User: A phenylalanine on one helix of my target, a periplasmic heavy metal sensor from Betaproteobacteria, lies against a 69-residue minibinder.

Target: MITTHADELELSDARLGRIFRLNLKHSQEHKQYRKRIRKSMMHFHHESMKPSTDDATLRKLGNDHIEAFKAMLEQHIRNRNVVHAILTTEQRDQLKTMKMDHGMHSGGRHKHGGNHSQHSY

Starting binder: SFADELEALAKKHIPNPEFLEESLEFIKEFARLARLVREGKAGFIEFARAEEYSIGAQILYRRLERRAQ

Here is the predicted structure of the unmutated complex.
Amino acid sequence: MITTHADELELSDARLGRIFRLNLKHSQEHKQYRKRIRKSMMHFHHESMKPSTDDATLRKLGNDHIEAFKAMLEQHIRNRNVVHAILTTEQRDQLKTMKMDHGMHSGGRHKHGGNHSQHSY
Amino acid sequence: SFADELEALAKKHIPNPEFLEESLEFIKEFARLARLVREGKAGFIEFARAEEYSIGAQILYRRLERRAQ
């Protein structure tokens, strides 16, 4: 029979590894969105410099650029929500274990990591 | 640096090779993002991602510190 501490520790490493894989995957996806944003921006600028380009074409290319940025923002929000929920659960599990022992090290706050609470993202 | 210290702790205290590899890749990307922020080269989304990696890095550090005790 596996003890509670061994199960929590084993699951915690697996969960943390899952978070790492998600973040690394999201970094690769972000790279693709950044390429799309740069490409659409350059396309708009290139066409904007031509005297022959009509207003409807410029509006469409501008909208394509806005949509590319919006897609990147939405991907970031979805990724943040998934990772945030996992980290919150992991933090709660660790705090529960620490409180049962001596409850002293829930983790420090990192100042340049923003104004996060010590128990959440 | 914190990333260098974290890498050293990971190499000493992570026995599972798959988790070690994942952790080292994560730490490398964390260090890259932190450098972008420090150099003023991070846009809005890169800055937010650096914060997310910092949370994961702190959790890993705390865990490995406990294993070292």

How should I read the outcomes of changing the binder?

Reply: As predictions: the structures and outcomes are all computed, with no measured affinity behind them. Each mutant is compared with the working design, the best so far.

User: What about E22D with E51G? Binder E22 touches target G17 and salt-bridges R21; E51 has no steady contact.

Reply: The mutant is far inferior by the score. No reliable pose emerges, so contacts cannot explain it, though glycine may destabilize the binder's third helix.

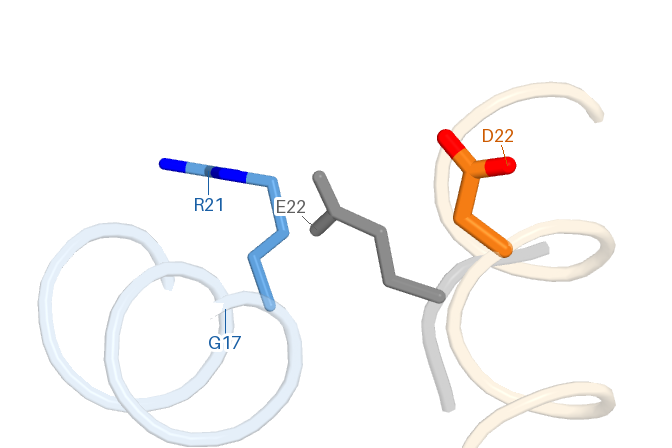
E22D laid onto the earlier pose near target G17 and R21, with the old side chain gray, the new orange and the target blue. Only one of the repeated predictions is pictured each time, with dashes for its possible hydrogen bonds; the text counts only contacts that most of the models share.

User: And F19L with E22Q? Binder F19 rests on target D13, L16, G17 and F20, beside E22's salt bridge.

Reply: A weaker binder is expected. The pose shifts, and L19 keeps only target D13 and F20, while Q22 touches F20 and hydrogen-bonds to R21. Leucine may cover this patch less well than a ring.

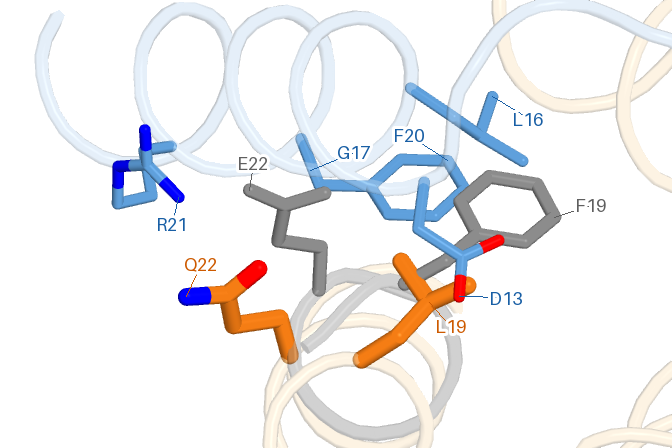
F19L and E22Q with target D13, L16, G17, F20 and R21.

User: Next is E22V, at that same salt bridge, with G56F. Binder G56 only grazes target F20.

Reply: This mutant is superior by the score and becomes the working design. In a shifted pose, V22 lies on target F20 and R21, and F56 reaches I19 and V83. The ring plausibly fills a hydrophobic gap, though neither substitution is tested alone.

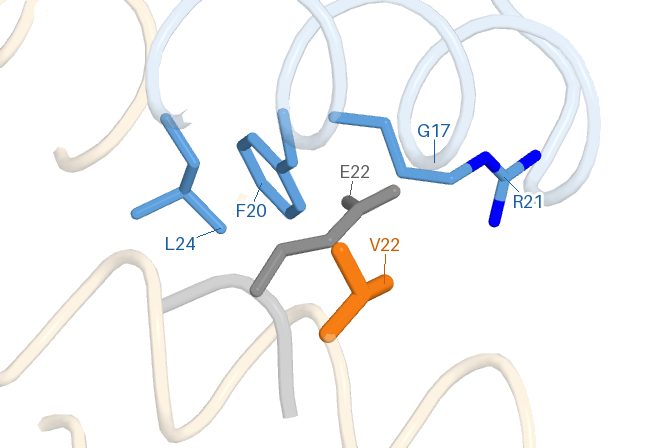
E22V with target G17, F20, R21 and L24.

User: R49M with R63Q? Binder R49 touches target H26 and H30 and hydrogen-bonds to S27 and N23's backbone. R63 bonds to target L11's backbone and pairs with D13.

Reply: It is expected to be a stronger binder, so both substitutions carry forward. M49 sits against target S27 and H30; Q63 keeps the backbone bond and touches E10. Binder R66 gains a salt bridge to E10. Methionine may be easier to bury than charged arginine, but the two effects cannot be separated.

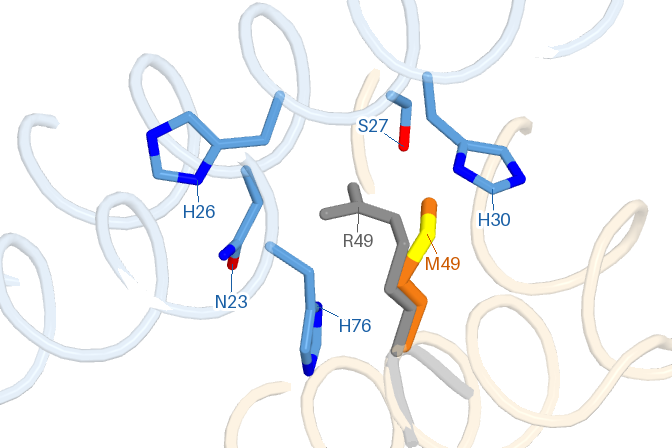
R49M with target N23, H26, S27, H30 and H76.

User: Q58M with L60H? Binder Q58 skims target M98 and K99, and L60 leans on F20.

Reply: The score is about level, so the working design stays. H60 still meets target F20, and M58 finds no steady partner, suggesting little changes at the interface.

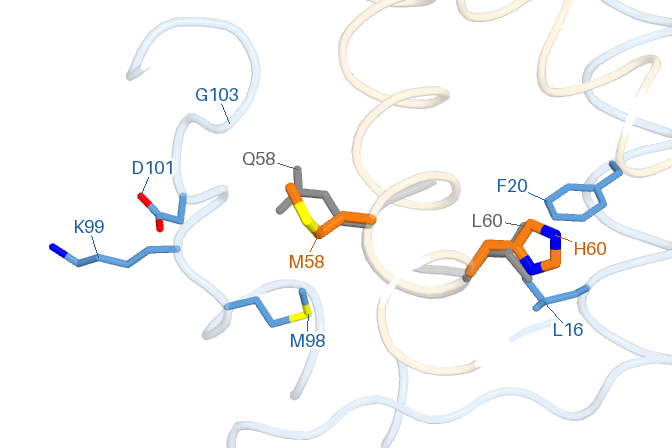
L60H and Q58M with target L16, F20, M98, K99, D101 and G103.

User: F19Y with Q63N? Binder F19 covers the target's D13-to-F20 patch; Q63 touches E10 and bonds to L11's backbone.

Reply: Predicted binding is essentially unchanged. Y19 gives up target L16, which binder F56, I59 and L60 pick up. Retaining a ring at 19 and the backbone bond at 63 may be enough.

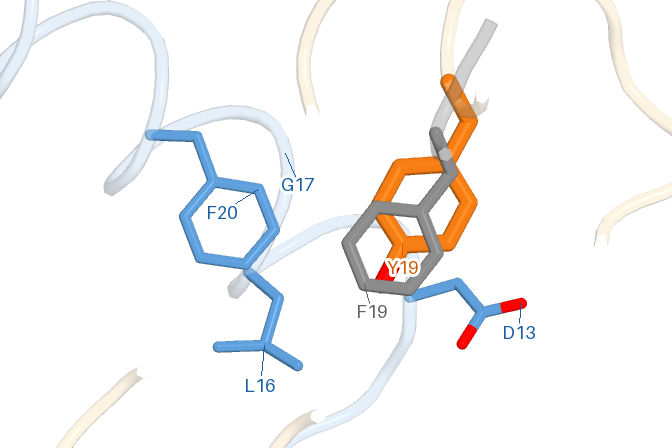
F19Y with target D13, L16, G17 and F20.

User: E46L with L60M? Binder E46 hydrogen-bonds to target H30 and salt-bridges R34; L60 touches F20.

Reply: They roughly tie with the working design. L46 stays against target H30 and M60 against F20, so the glutamate's polar bonds appear dispensable.

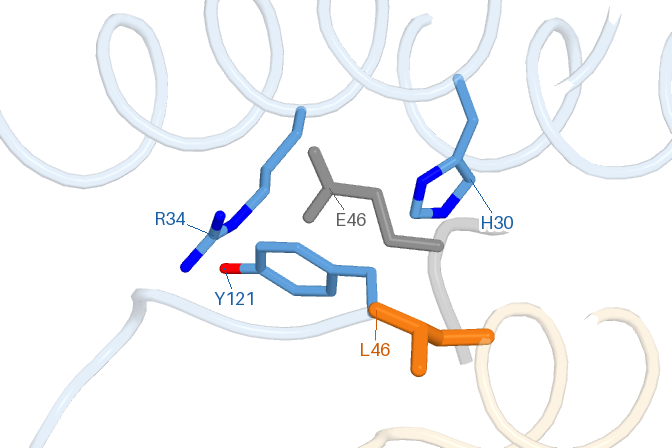
E46L with target H30, R34 and Y121.

User: Suppose F19Y, on its D13-to-F20 target patch, comes with V22I. Binder V22 touches target F20 and R21.

Reply: The score hardly moves. I22 adds target L24 and Y19 loses L16; both substitutions are conservative, which may explain the tolerance.

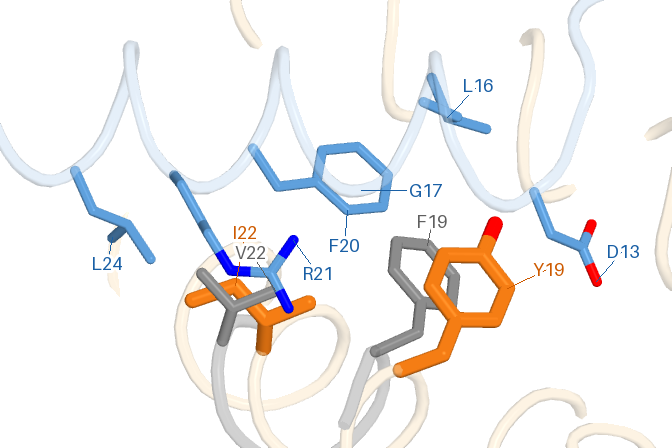
F19Y and V22I with target D13, L16, G17, F20, R21 and L24.

User: S23D with R62E? Binder S23 sits against target F20, and R62 brushes M98.

Reply: This is expected to be a much weaker binder. D23 puts a charge against target F20, and E62 bonds to A6's backbone but approaches the like-charged D7. Binder F19 loses target L16, G17 and F20. Either acid could be responsible.

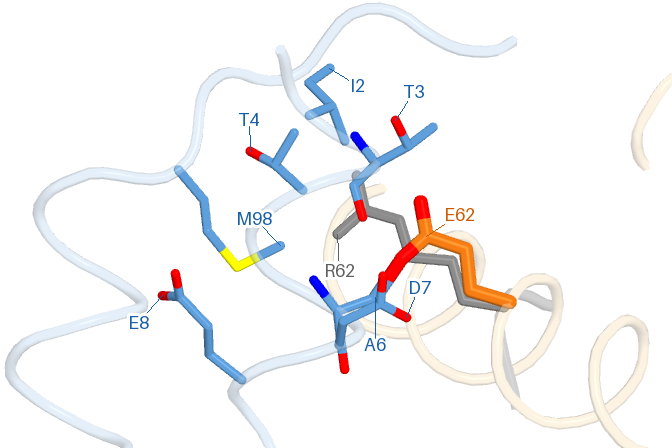
R62E with target I2, T3, T4, A6, D7, E8 and M98.

User: V22D with Q63K? Binder V22 lies on target F20 and R21, Q63 on E10 and L11's backbone.

Reply: Neither gain nor loss is predicted. D22 salt-bridges target R21; K63 keeps the backbone bond, pairs with D13 and touches L16. Aspartate's acceptability here casts suspicion on E51G in the first mutant, although the backgrounds differ.

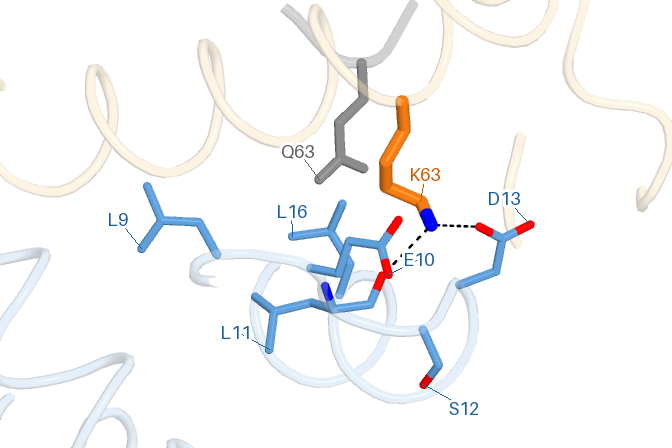
Q63K with target L9, E10, L11, S12, D13 and L16.

User: E52H with Y53D? Binder E52 hydrogen-bonds to target N23. Y53 rests on N23 and bonds to S27 and the backbone of N23 and L24.

Reply: By the score, the mutant is inferior. The pose moves, H52 meets target R80 and V83, and D53 bonds only to N23. Aspartate probably cannot replace tyrosine's bulk and reach, though H52 may contribute.

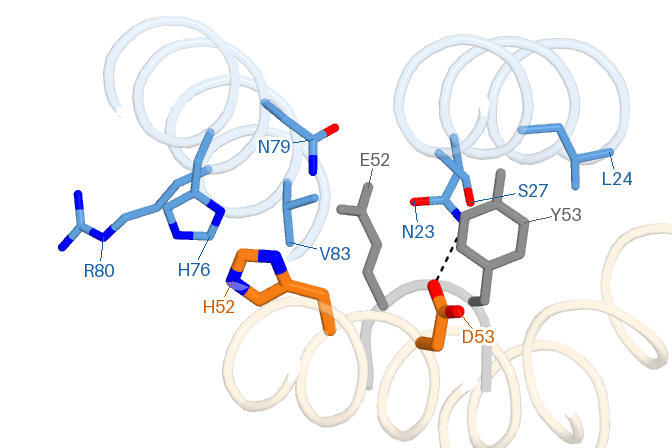
Y53D and E52H with target N23, L24, S27, H76, N79, R80 and V83.

User: E29Q with E46W? Binder E29 touches target L24, bonds to S27 and pairs with K31; E46 engages H30 and R34.

Reply: Expected binding stays about the same. Q29 keeps touching target L24 and S27, and W46 spreads across S27, H30, K31 and R34. Added packing may offset the lost salt bridges.

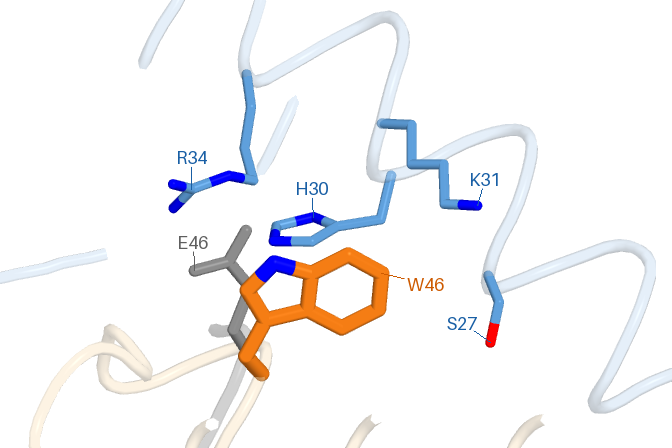
E46W with target S27, H30, K31 and R34.

User: F44W with I55V? Binder F44 meets target F69, and I55 meets M98 and M100.

Reply: The score shows no real difference. W44 adds target L73 and Y121, bonding to the latter's backbone, while V55 touches L95 and M98. Both positions stay hydrophobic, which may suffice.

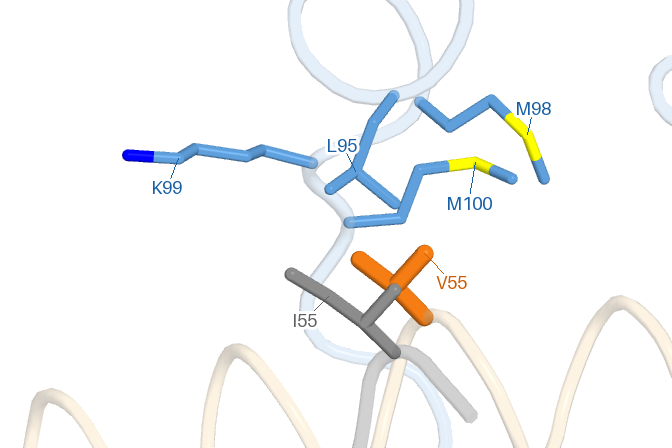
I55V with target L95, M98, K99 and M100.

User: E29Y with L33F? Binder E29 contacts target L24, S27 and K31; L33 hardly reaches S27.

Reply: This mutant is on a par by the score. Y29 lies on target L24 and S27, and F33 remains peripheral, so the rings seem to add little.

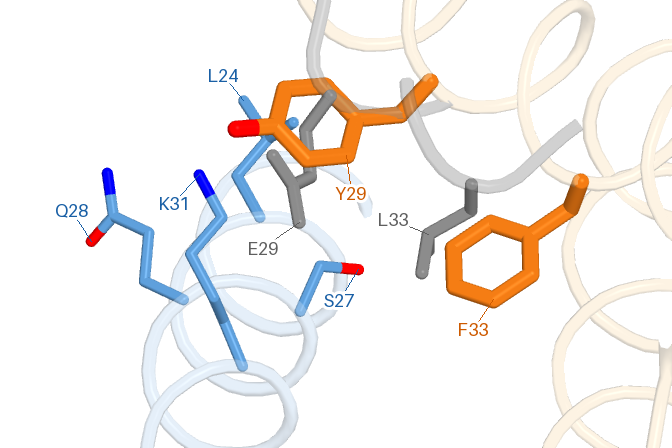
E29Y and L33F with target L24, S27, Q28 and K31.

User: V22S with Q58R? Binder V22 rests on target F20 and R21, and Q58 grazes M98 and K99.

Reply: No appreciable change is predicted. S22 only brushes its target neighbours, as R58 does M98 and H102. Valine's packing therefore looks optional, pointing toward F56 for the earlier gain.

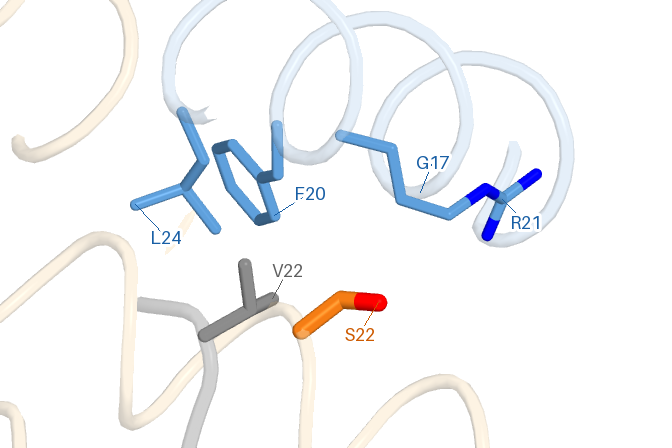
V22S with target G17, F20, R21 and L24.

User: F19N with E29R? These binder residues cover the target's D13-to-F20 patch and its L24, S27 and K31, respectively.

Reply: Expect a far weaker binder. The pose shifts, N19 scarcely reaches target D13, and R29 only skims L24, S27 and Q28. Losing the ring is a likely cause, consistent with the F19L mutant, but arginine near target K31 may also hurt.

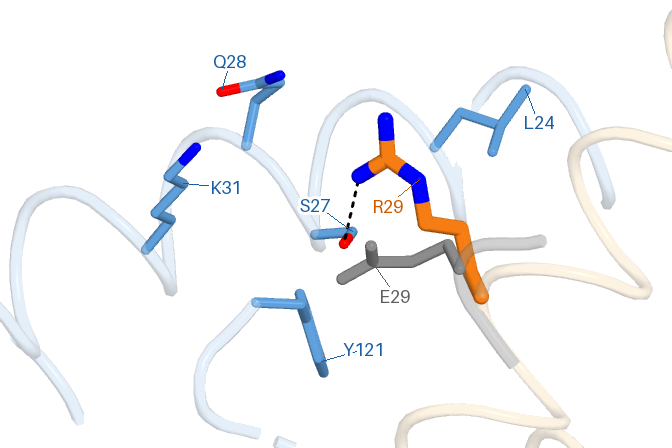
E29R with target L24, S27, Q28, K31 and Y121.

User: A48P with R67V? Binder A48 grazes target H76, and R67 salt-bridges D13.

Reply: The result is about even by the score. P48 settles against target H76, and V67 has no steady contact. The terminal salt bridge seems expendable; the contacts do not explain why a helical proline is tolerated.

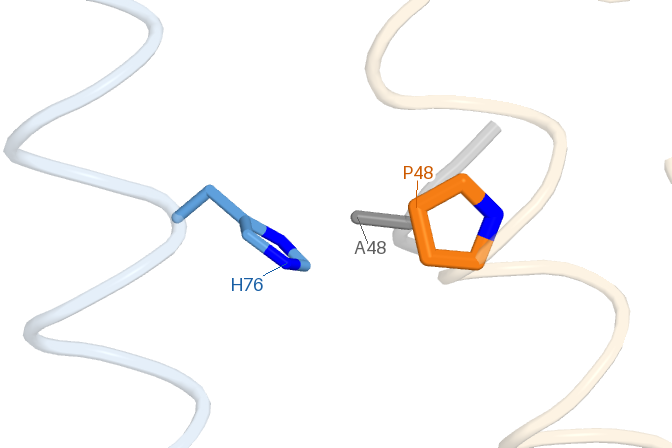
A48P with target H76.

User: V22L with Q58R? Again, binder V22 touches target F20 and R21, with Q58 just reaching M98 and K99.

Reply: Predicted strength holds steady. L22 adds target G17, and R58 hydrogen-bonds to H102, but binder S23 loses F20. Both substituted positions appear permissive.

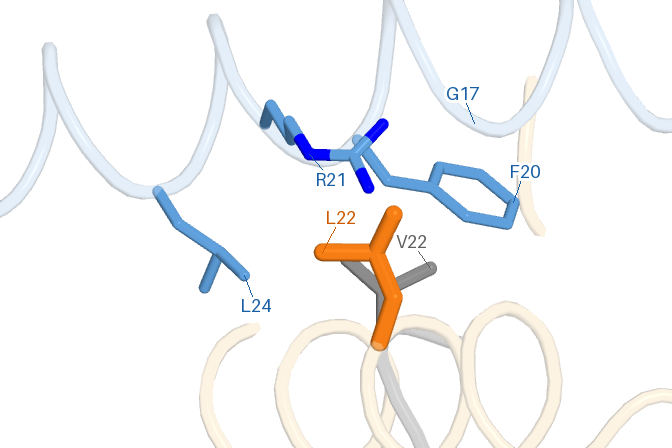
V22L with target G17, F20, R21 and L24.

User: E29S with E51Y? Binder E29 engages target L24, S27 and K31; E51 has no lasting partner.

Reply: The mutant is neither superior nor inferior by the score. S29 keeps the hydrogen bond to target S27, and Y51 reaches M100, perhaps compensating for the lost contacts.

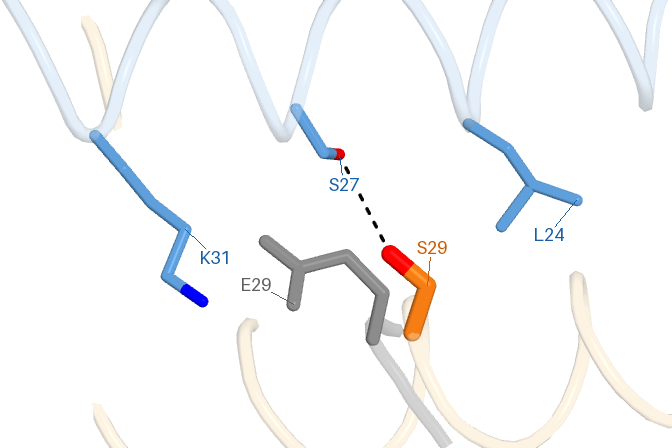
E29S with target L24, S27 and K31.

User: Which design comes out best, and what does this target want?

Reply: The working design with E22V, R49M, G56F and R63Q is far superior to the start by the score, with a confidently predicted interface.

Final binder: SFADELEALAKKHIPNPEFLEVSLEFIKEFARLARLVREGKAGFIEFAMAEEYSIFAQILYRQLERRAQ

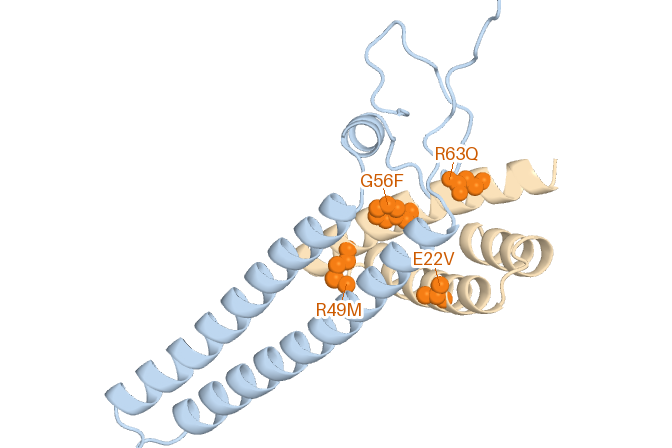
The final complex, with the target pale blue, the binder pale orange and the substituted side chains as orange spheres.

The predictions favor nonpolar coverage around target F20, including an aromatic ring at binder position 19. They also favor binder F56 against target L11, I19 and V83, M49 against S27 and H30, Y53 bonding around N23 to S27, and a polar side chain at 63 reaching L11's backbone. Because substitutions come in pairs, each assignment is an inference.

Binder positions 22, 46, 58 and 60 accept varied side chains, and several salt bridges appear optional. The predictions argue against losing the rings at 19 and 53, and suggest caution with glycine at 51, arginine at 29, and acids at 23 and 62, beside target F20 and D7.